The target is a DUF4440 domain-containing protein from Nostoc: MEITLIEQLEERLRQAMLKNDVSTLEELIANDLVFTTHTGELIDKQTDLEAHRSPIQKLVLLQAQQQRVQLYGNTAVVTVKMEVAGTLEGKAFAGIYRYTRVWASQPQENWQVVAGHVSEVL

The starting binder is a nanobody, numbered sequentially along its chain: QVQLVESGGGLVQAGGSLRLSCAASGYTDSFYAMGWFRQAPGKEREGVAAMILRSGVLLYADSVKGRFTISRDKGKNTVYLQMDSLKPEDTATYYCAAGNRIRIGSPSDHWGQGTQVTVSS

Here is the predicted structure of the unmutated complex.
Amino acid sequence: MEITLIEQLEERLRQAMLKNDVSTLEELIANDLVFTTHTGELIDKQTDLEAHRSPIQKLVLLQAQQQRVQLYGNTAVVTVKMEVAGTLEGKAFAGIYRYTRVWASQPQENWQVVAGHVSEVL
Amino acid sequence: QVQLVESGGGLVQAGGSLRLSCAASGYTDSFYAMGWFRQAPGKEREGVAAMILRSGVLLYADSVKGRFTISRDKGKNTVYLQMDSLKPEDTATYYCAAGNRIRIGSPSDHWGQGTQVTVSS
């Protein structure tokens, strides 16, 4: 079932982000990714992958809550609330965030993240 | 209304120890995290240590890991920062913070007035 596949892909993505697993991130993220950060900055795939190669961000908690998957043909829209904690540039941080991600199917049923946005939950 | 009051700052020689306390009044379990920030003159306020209240997960800045310990008093609304092996670069005003986010400049955070820590060489 396609919803179950997207849920499994979301879990792979979450684990890869938590572990800075660049190889898995490279597989799951489209070359033309557009991601909007919580400060409104746009970043591309190369910038996102490099952040995980460099120990700029190290997460110790990345816990999903209230995940919802909506399918639209070859596109899936996922929303999820994340409890996040770790270090950024060696400084402690913690917060609650909501992600919206868009997955798109390639011709061979290879789903990748093509867009995303994260906002803080107050 | 939440109020945070820090204490325990002071002057100490390098290699020494201090224990900071943050007493919270009006505190509720609805906060995601509590933590300690510091600001040296002319520098940005930076996150030093944090505790995720529901899970008990502890976070430390790289510069203090292994030297500082954050803890919470059982049965009281008090959070501590044990600071061991202090260095002159740890000199700063230390602030306690509570809220859904523990980071510099967040408008949703509750902040204490700060307590001065000075480490002499």

Every structure and every verdict on binding here comes from computation, not measurement.

What happens with valine in place of the binder's Ile52, tyrosine in place of Leu59 and glycine in place of Arg101? Ile52 and Leu59 rest on target Ala85, with Leu59 also reaching Val60, while Arg101 lies against target Leu122 and forms a salt bridge with Glu120. Predicted affinity is lower, and the starting design remains the parent. No reliable pose emerges, so the cause is uncertain, though glycine leaves no side chain to meet Glu120.

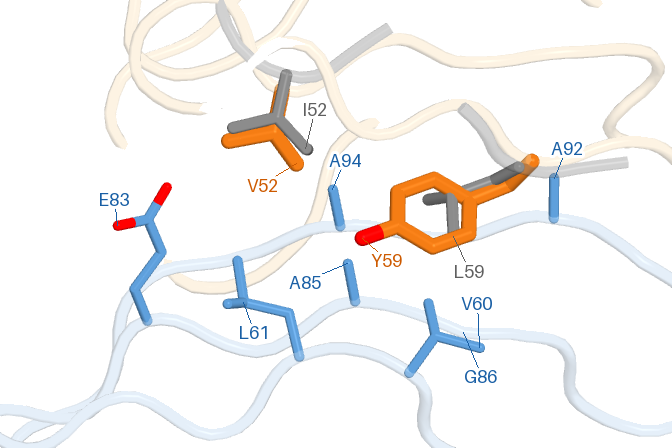
Tyrosine in place of Leu59 and valine in place of Ile52 near target Val60 and Ala85, with old side chains gray, new ones orange and target residues blue. Dashes in these pictures mark polar contacts in a single prediction; only those that persist from model to model count as bonds in the text.

What about phenylalanine in place of Ile102 and lysine in place of Arg103? In the binder's CDR3 loop, Ile102 makes a backbone hydrogen bond with target Ala94, and Arg103 pairs with target Glu120. Predicted affinity is far higher, making this the new parent. Both interactions survive, while Phe102 adds packing on target Ala92 and Ala94 and Lys103 hydrogen-bonds to target Tyr97. Binder Leu59 leaves target Val60. The ring plausibly covers the small alanines better, although either mutation could contribute.

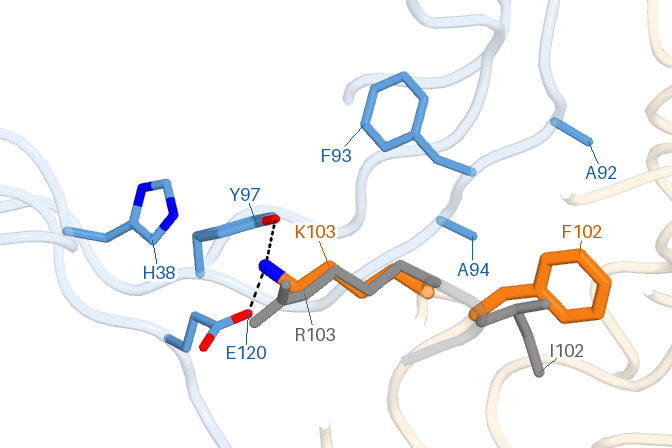
Lysine in place of Arg103 and phenylalanine in place of Ile102, with target Ala92, Ala94, Tyr97 and Glu120.

How does the binder fare with leucine in place of Tyr32, leucine in place of Val57 and glutamine in place of Arg101? Tyr32, in CDR1, covers target Glu83, Ala94, Gly95 and Ile96 and hydrogen-bonds to the Val84 backbone. Val57 grazes target Val60, and Arg101 meets Glu120 and Leu122. This step gives higher predicted affinity and is carried forward. Leu32 covers the same patch without the hydrogen bond, and Leu57 settles on Val60, though binder Leu59 loses target Gly86. Gln101 lies against target Gly95 and Glu120 and bonds to the backbones of Ile96 and Val121, which may more than repay the lost salt bridge.

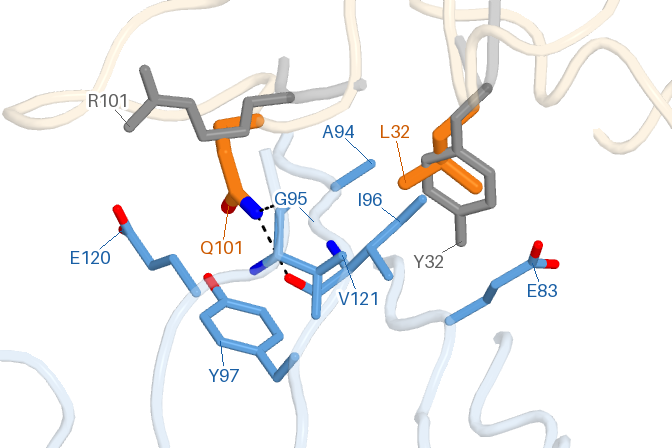
Leucine in place of Tyr32 and glutamine in place of Arg101, with target Glu83, Ile96, Glu120 and Val121.

What follows from arginine in place of both Gln101 and Lys103? The glutamine bonds to the target backbone, and the lysine to target Tyr97 and Glu120. Predicted affinity is lower, so the parent stays. Arg101 regains Glu120 and Leu122 but lacks the backbone bonds, while Arg103 only brushes target His38 and Glu120. The two arginines may be competing for one carboxylate.

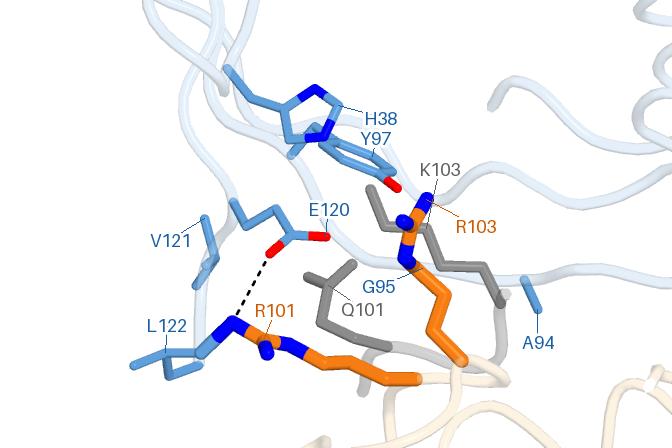
Arginine in place of Gln101 and Lys103, with target His38, Glu120 and Leu122.

What if histidine stands in place of Asn100 and tyrosine in place of Lys103? Asn100 sits against target Ile96, their backbones hydrogen-bonded, and Lys103 engages Tyr97 and Glu120. The pair is dropped, with lower predicted affinity. His100 only skims the target around Ile96, and Tyr103 offers Glu120 a hydrogen bond without a charge. Binder Ile52 and Gln101 also lose packing on target Leu61 and Glu120, respectively. The missing backbone bond and salt bridge are both likely costs.

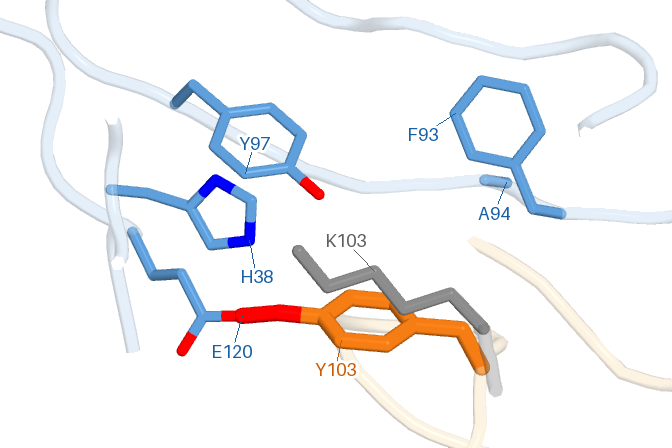
Tyrosine in place of Lys103, with target Tyr97 and Glu120.

What do lysine in place of Ala33 and arginine in place of Gln101 do? Ala33 just reaches target Ala94, while Gln101 bonds to target Ile96 and Val121. Predicted affinity is far lower, and the parent stands. The variant has no dependable pose. Since earlier designs accommodated Arg101, suspicion falls on the long, charged lysine, which may not fit where alanine did.

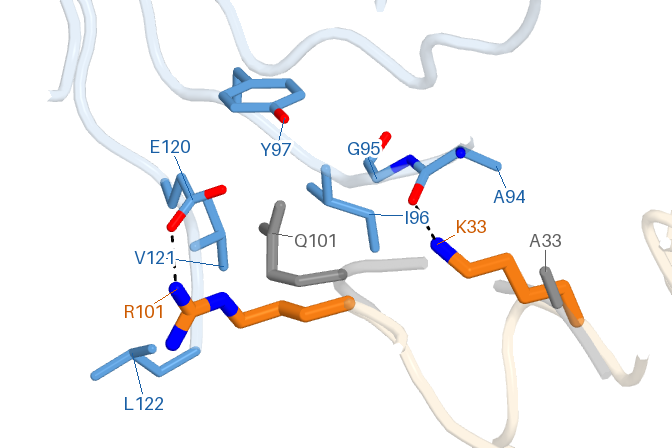
Arginine in place of Gln101 and lysine in place of Ala33, with target Ala94, Ile96 and Glu120.

What comes of proline in place of Ile104 and glutamate in place of Pro107? Neither original CDR3 residue touches the target consistently. Predicted affinity is higher, and both mutations join the parent. The new residues make no lasting contact either, and binder Gln101 loses its packing on target Gly95. The contacts do not explain the gain, though a change in loop shape is possible.

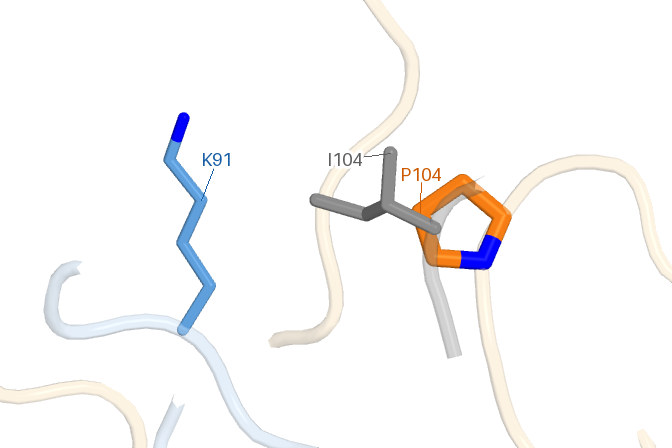
Proline in place of Ile104, with target Lys91.

How about methionine in place of Leu32 and arginine in place of Lys103? Leu32 covers target Glu83 and Ala94 through Ile96, and Lys103 pairs with Glu120. Predicted affinity is about the same, so the parent is kept. Both replacements reproduce those contacts, and binder Gln101 regains Gly95. A flexible nonpolar chain and another positive charge seem to be adequate substitutes.

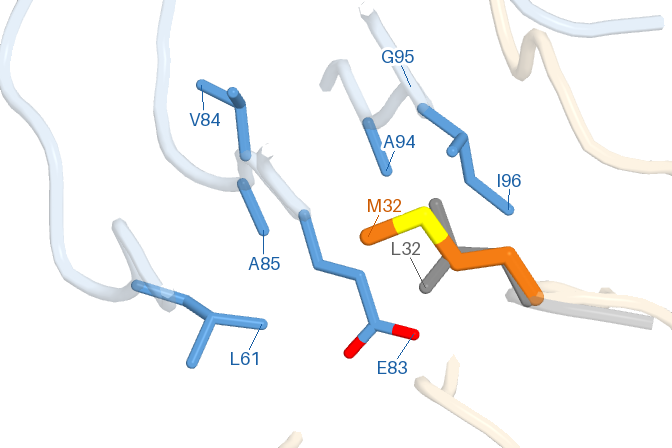
Methionine in place of Leu32, with target Glu83, Ala94, Gly95 and Ile96.

What is the effect of isoleucine in place of Leu57 and asparagine in place of Ser108? In this parent, Leu57 lightly touches target Val60 and Leu61, as Ser108 does target Leu122. The step leaves predicted affinity essentially unchanged and is not adopted. Ile57 grazes Val60, and Asn108 rests more fully on Leu122, suggesting that these small adjustments count for little.

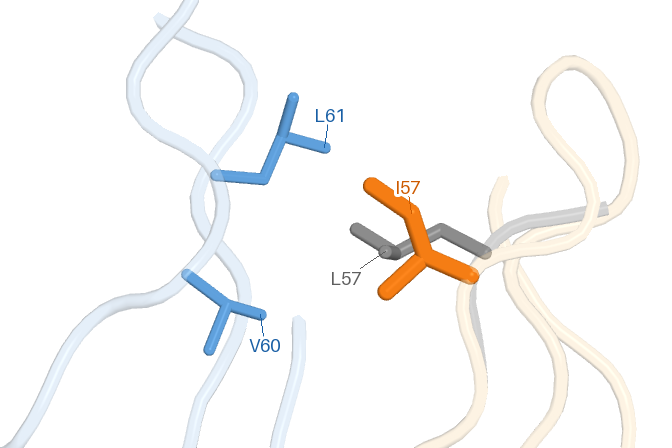
Isoleucine in place of Leu57, with target Val60 and Leu61.

What happens with valine in place of Leu32 and aspartate in place of Asn100? Both original residues contact target Ile96, Leu32 as part of its wider patch and Asn100 with a backbone bond. Predicted affinity is much lower, and neither mutation is kept. No trustworthy pose shows why. Valine may be too short for the patch, and aspartate may bring a poorly compensated charge beside the nonpolar Ile96.

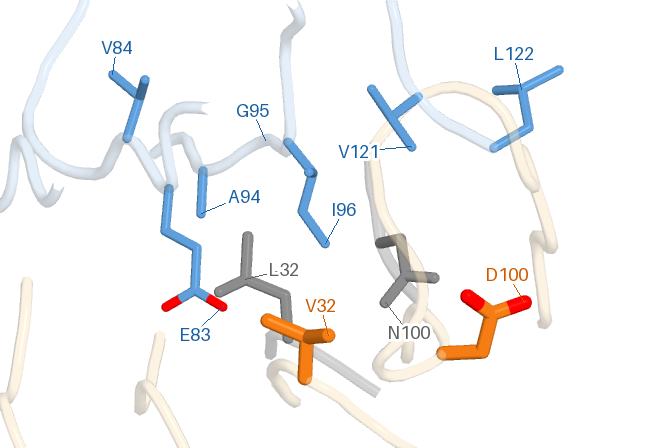
Valine in place of Leu32 and aspartate in place of Asn100, overlaid on the parent's pose with target Glu83 and Ile96.

What about glutamate in place of Leu32, proline in place of Leu57 and glycine in place of Phe102? Leu32 lies on the patch containing target Glu83, Leu57 brushes Val60 and Leu61, and Phe102 packs against and bonds to target Ala94. With far lower predicted affinity and no convincing pose, the variant is set aside. Repulsion from Glu83, a backbone constrained by proline and loss of the ring could each contribute.

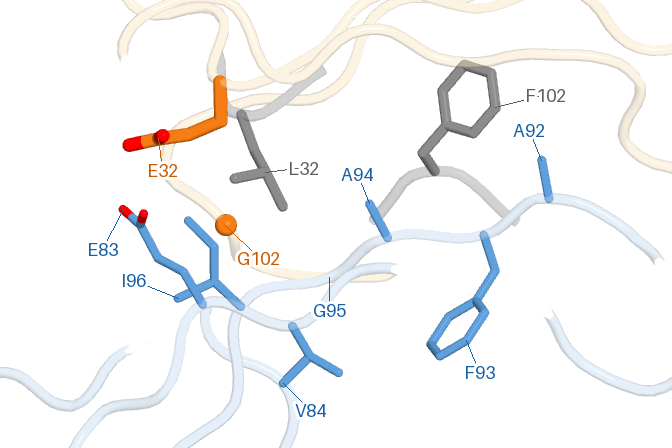
Glutamate in place of Leu32 and glycine in place of Phe102, overlaid on the parent's pose with target Glu83 and Ala94.

How do phenylalanine in place of Leu32 and aspartate in place of Gly105 fare? Leu32 covers target Glu83 and Ala94 through Ile96, whereas Gly105 has no regular partner. Predicted affinity comes out higher, and this becomes the parent. Phe32 covers the same residues, Asp105 makes no steady contact, and binder Phe102 regains target Ala92. A flat ring may suit the strand surface left open by Gly95, but an indirect effect of Asp105 cannot be excluded.

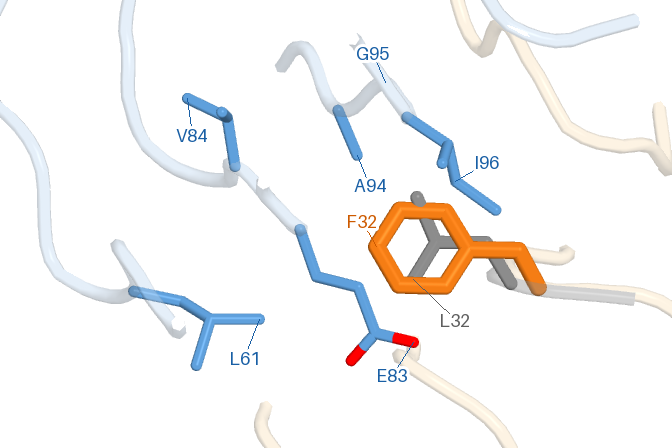
Phenylalanine in place of Leu32, with target Glu83, Ala94, Gly95 and Ile96.

What if CDR2 carries valine in place of Ile52 and isoleucine in place of Leu57? Ile52 rests on target Ala85, and Leu57 now lies against target Val60 and Leu61. Predicted affinity hardly moves, and the parent stays. Both new side chains settle on Leu61, so this nonpolar area seems to accept more than one arrangement.

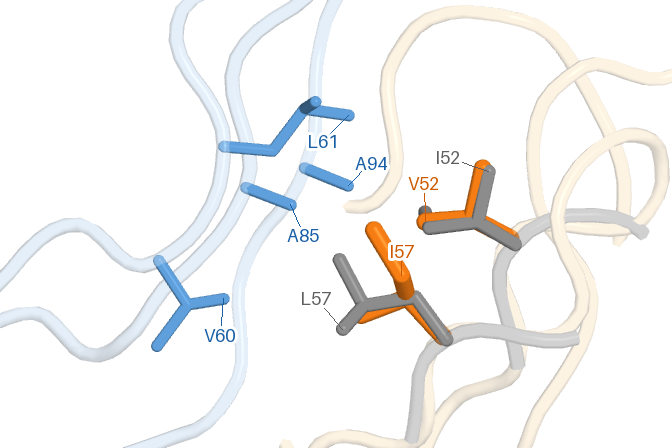
Valine in place of Ile52 and isoleucine in place of Leu57, with target Val60, Leu61 and Ala85.

What results from leucine in place of Phe32 and phenylalanine in place of Asn100? Phe32 covers the patch around target Gly95, and Asn100 holds target Ile96. Lower predicted affinity leaves the parent in place. Leu32 keeps the patch and binder Gln101 regains Gly95, but Phe100 makes only glancing contacts and loses the backbone bond. As with histidine, a ring at position 100 may fit poorly, and the change at 32 may add to the cost.

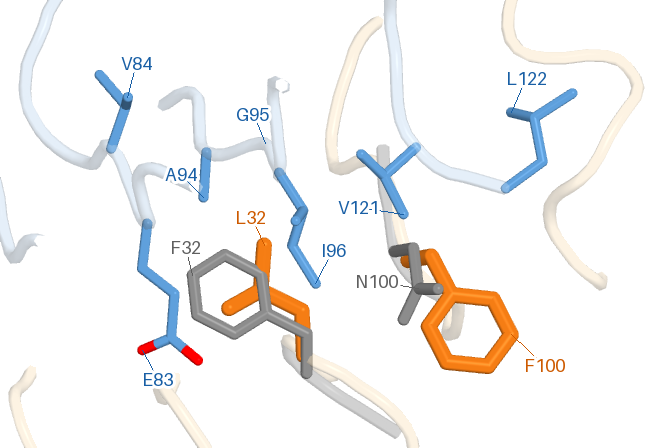
Leucine in place of Phe32 and phenylalanine in place of Asn100, with target Glu83, Gly95 and Ile96.

What do valine in place of Met34 and leucine in place of Gln101 bring? Met34 has no stable target contact, while Gln101 bonds to the target backbone at Ile96 and Val121 and lies against Glu120. Predicted affinity is far lower, and the pair is discarded. Neither new residue holds a contact. Leucine's side chain cannot form glutamine's hydrogen bonds, a likely cause, though Val34 could also disturb the nanobody's own core.

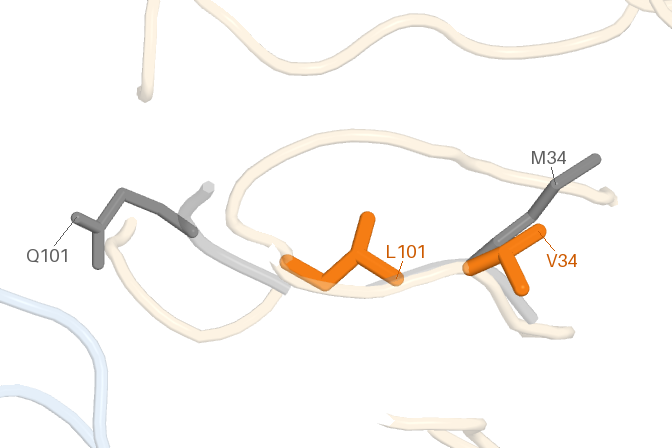
Leucine in place of Gln101 and valine in place of Met34, with the parent overlaid on the variant's pose.

How does the binder respond to aspartate in place of Asn100 and histidine in place of Phe102? The originals make backbone bonds to target Ile96 and Ala94, respectively, and Phe102 spans target Ala92, Phe93 and Ala94. This step yields much lower predicted affinity and no reliable pose, so the parent remains. Both variants carrying Asp100 fare this way, which hints that its charge is unwelcome, but neither tests it alone.

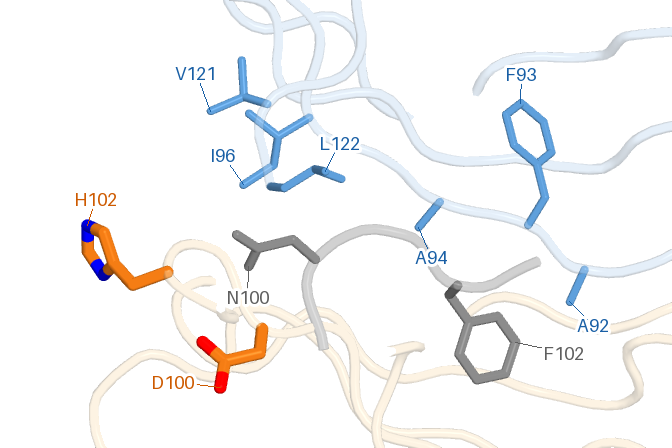
Aspartate in place of Asn100 and histidine in place of Phe102, overlaid on the parent's pose with target Phe93, Ala94 and Ile96.

What about isoleucine in place of Phe102 and histidine in place of Ser108? Phe102 lies along target Ala92 through Ala94, and Ser108 grazes Leu122. Predicted affinity is lower, and neither is retained. Ile102 keeps only the backbone bond and His108 has no steady partner, although binder Gln101 regains Gly95. Losing the ring's packing is the likelier cost.

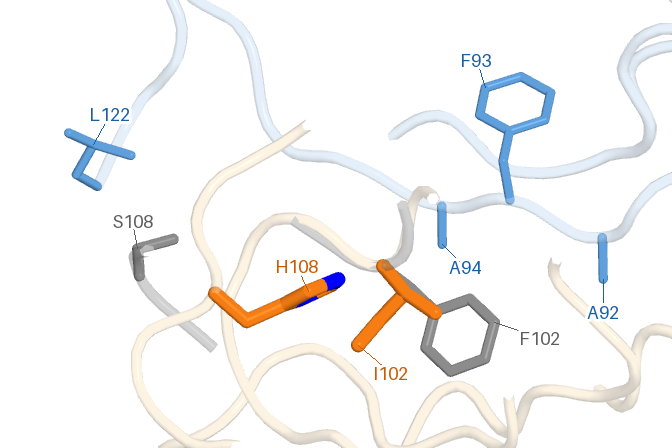
Isoleucine in place of Phe102 and histidine in place of Ser108, with target Ala92, Phe93, Ala94 and Leu122.

What comes of lysine in place of Leu59 and leucine in place of Phe102? Leu59 sits on target Ala85, and Phe102 on Ala92 through Ala94. The variant has lower predicted affinity and does not replace the parent. Lys59 shifts to target Val60, Gly86 and Thr87, and binder Ser108 gains Leu122. Leu102 keeps the backbone bond but covers only Ala94, again suggesting that the ring matters, though the lysine may share the blame.

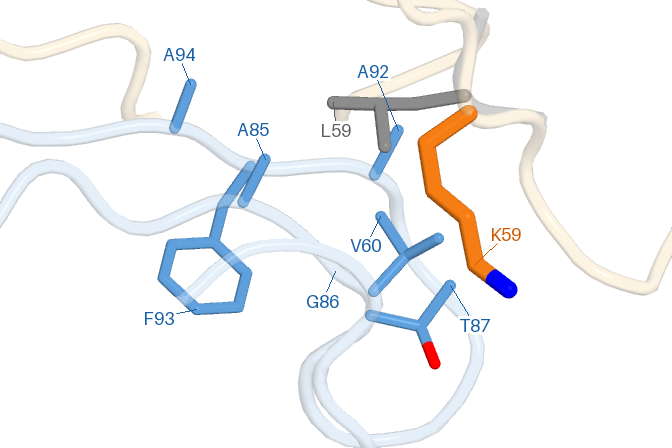
Lysine in place of Leu59, with target Val60, Ala85, Gly86 and Thr87.

The best design overall is this parent, which carries Phe32, Leu57, Gln101, Phe102, Lys103, Pro104, Asp105 and Glu107. Its interface is confidently modelled, and its predicted affinity is far higher than the starting design's.

Its sequence is: QVQLVESGGGLVQAGGSLRLSCAASGYTDSFFAMGWFRQAPGKEREGVAAMILRSGLLLYADSVKGRFTISRDKGKNTVYLQMDSLKPEDTATYYCAAGNQFKPDSESDHWGQGTQVTVSS

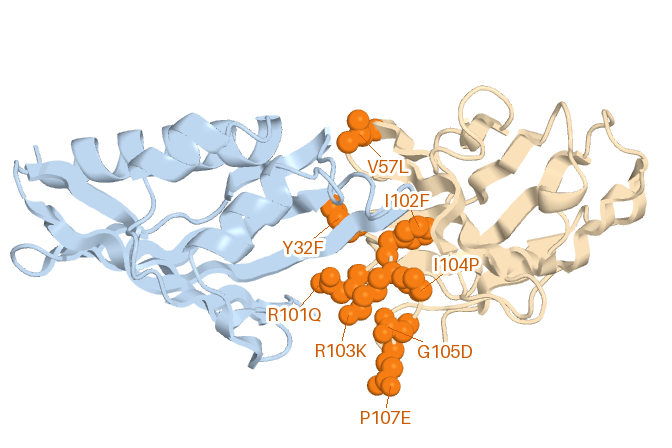
The whole final complex, with the target pale blue, the binder pale orange and side chains that differ from the start as orange spheres.

The predictions favor a binder that hydrogen-bonds along the target's backbone from Gly90 to Ile96. Binder Asp62, Gly47, Phe102 and Asn100 pair backbone to backbone with target Gly90, Ala92, Ala94 and Ile96, respectively, and binder Glu46 adds a salt bridge to target Lys91. In CDR3, the preferred side chains are a small, neutral asparagine at 100, a hydrogen-bonding glutamine at 101, phenylalanine at 102 and a positive charge at 103 facing target Glu120. Binder position 32 suits a large nonpolar group, while 52, 57 and 59 supply aliphatic packing around target Val60, Leu61 and Ala85, with some latitude at 52 and 57.

The predictions argue against aspartate or rings at 100, glycine or leucine at 101, smaller or more polar residues at 102, valine or glutamate at 32, and lysine at 33. Because every step combines mutations, each of these preferences is an inference.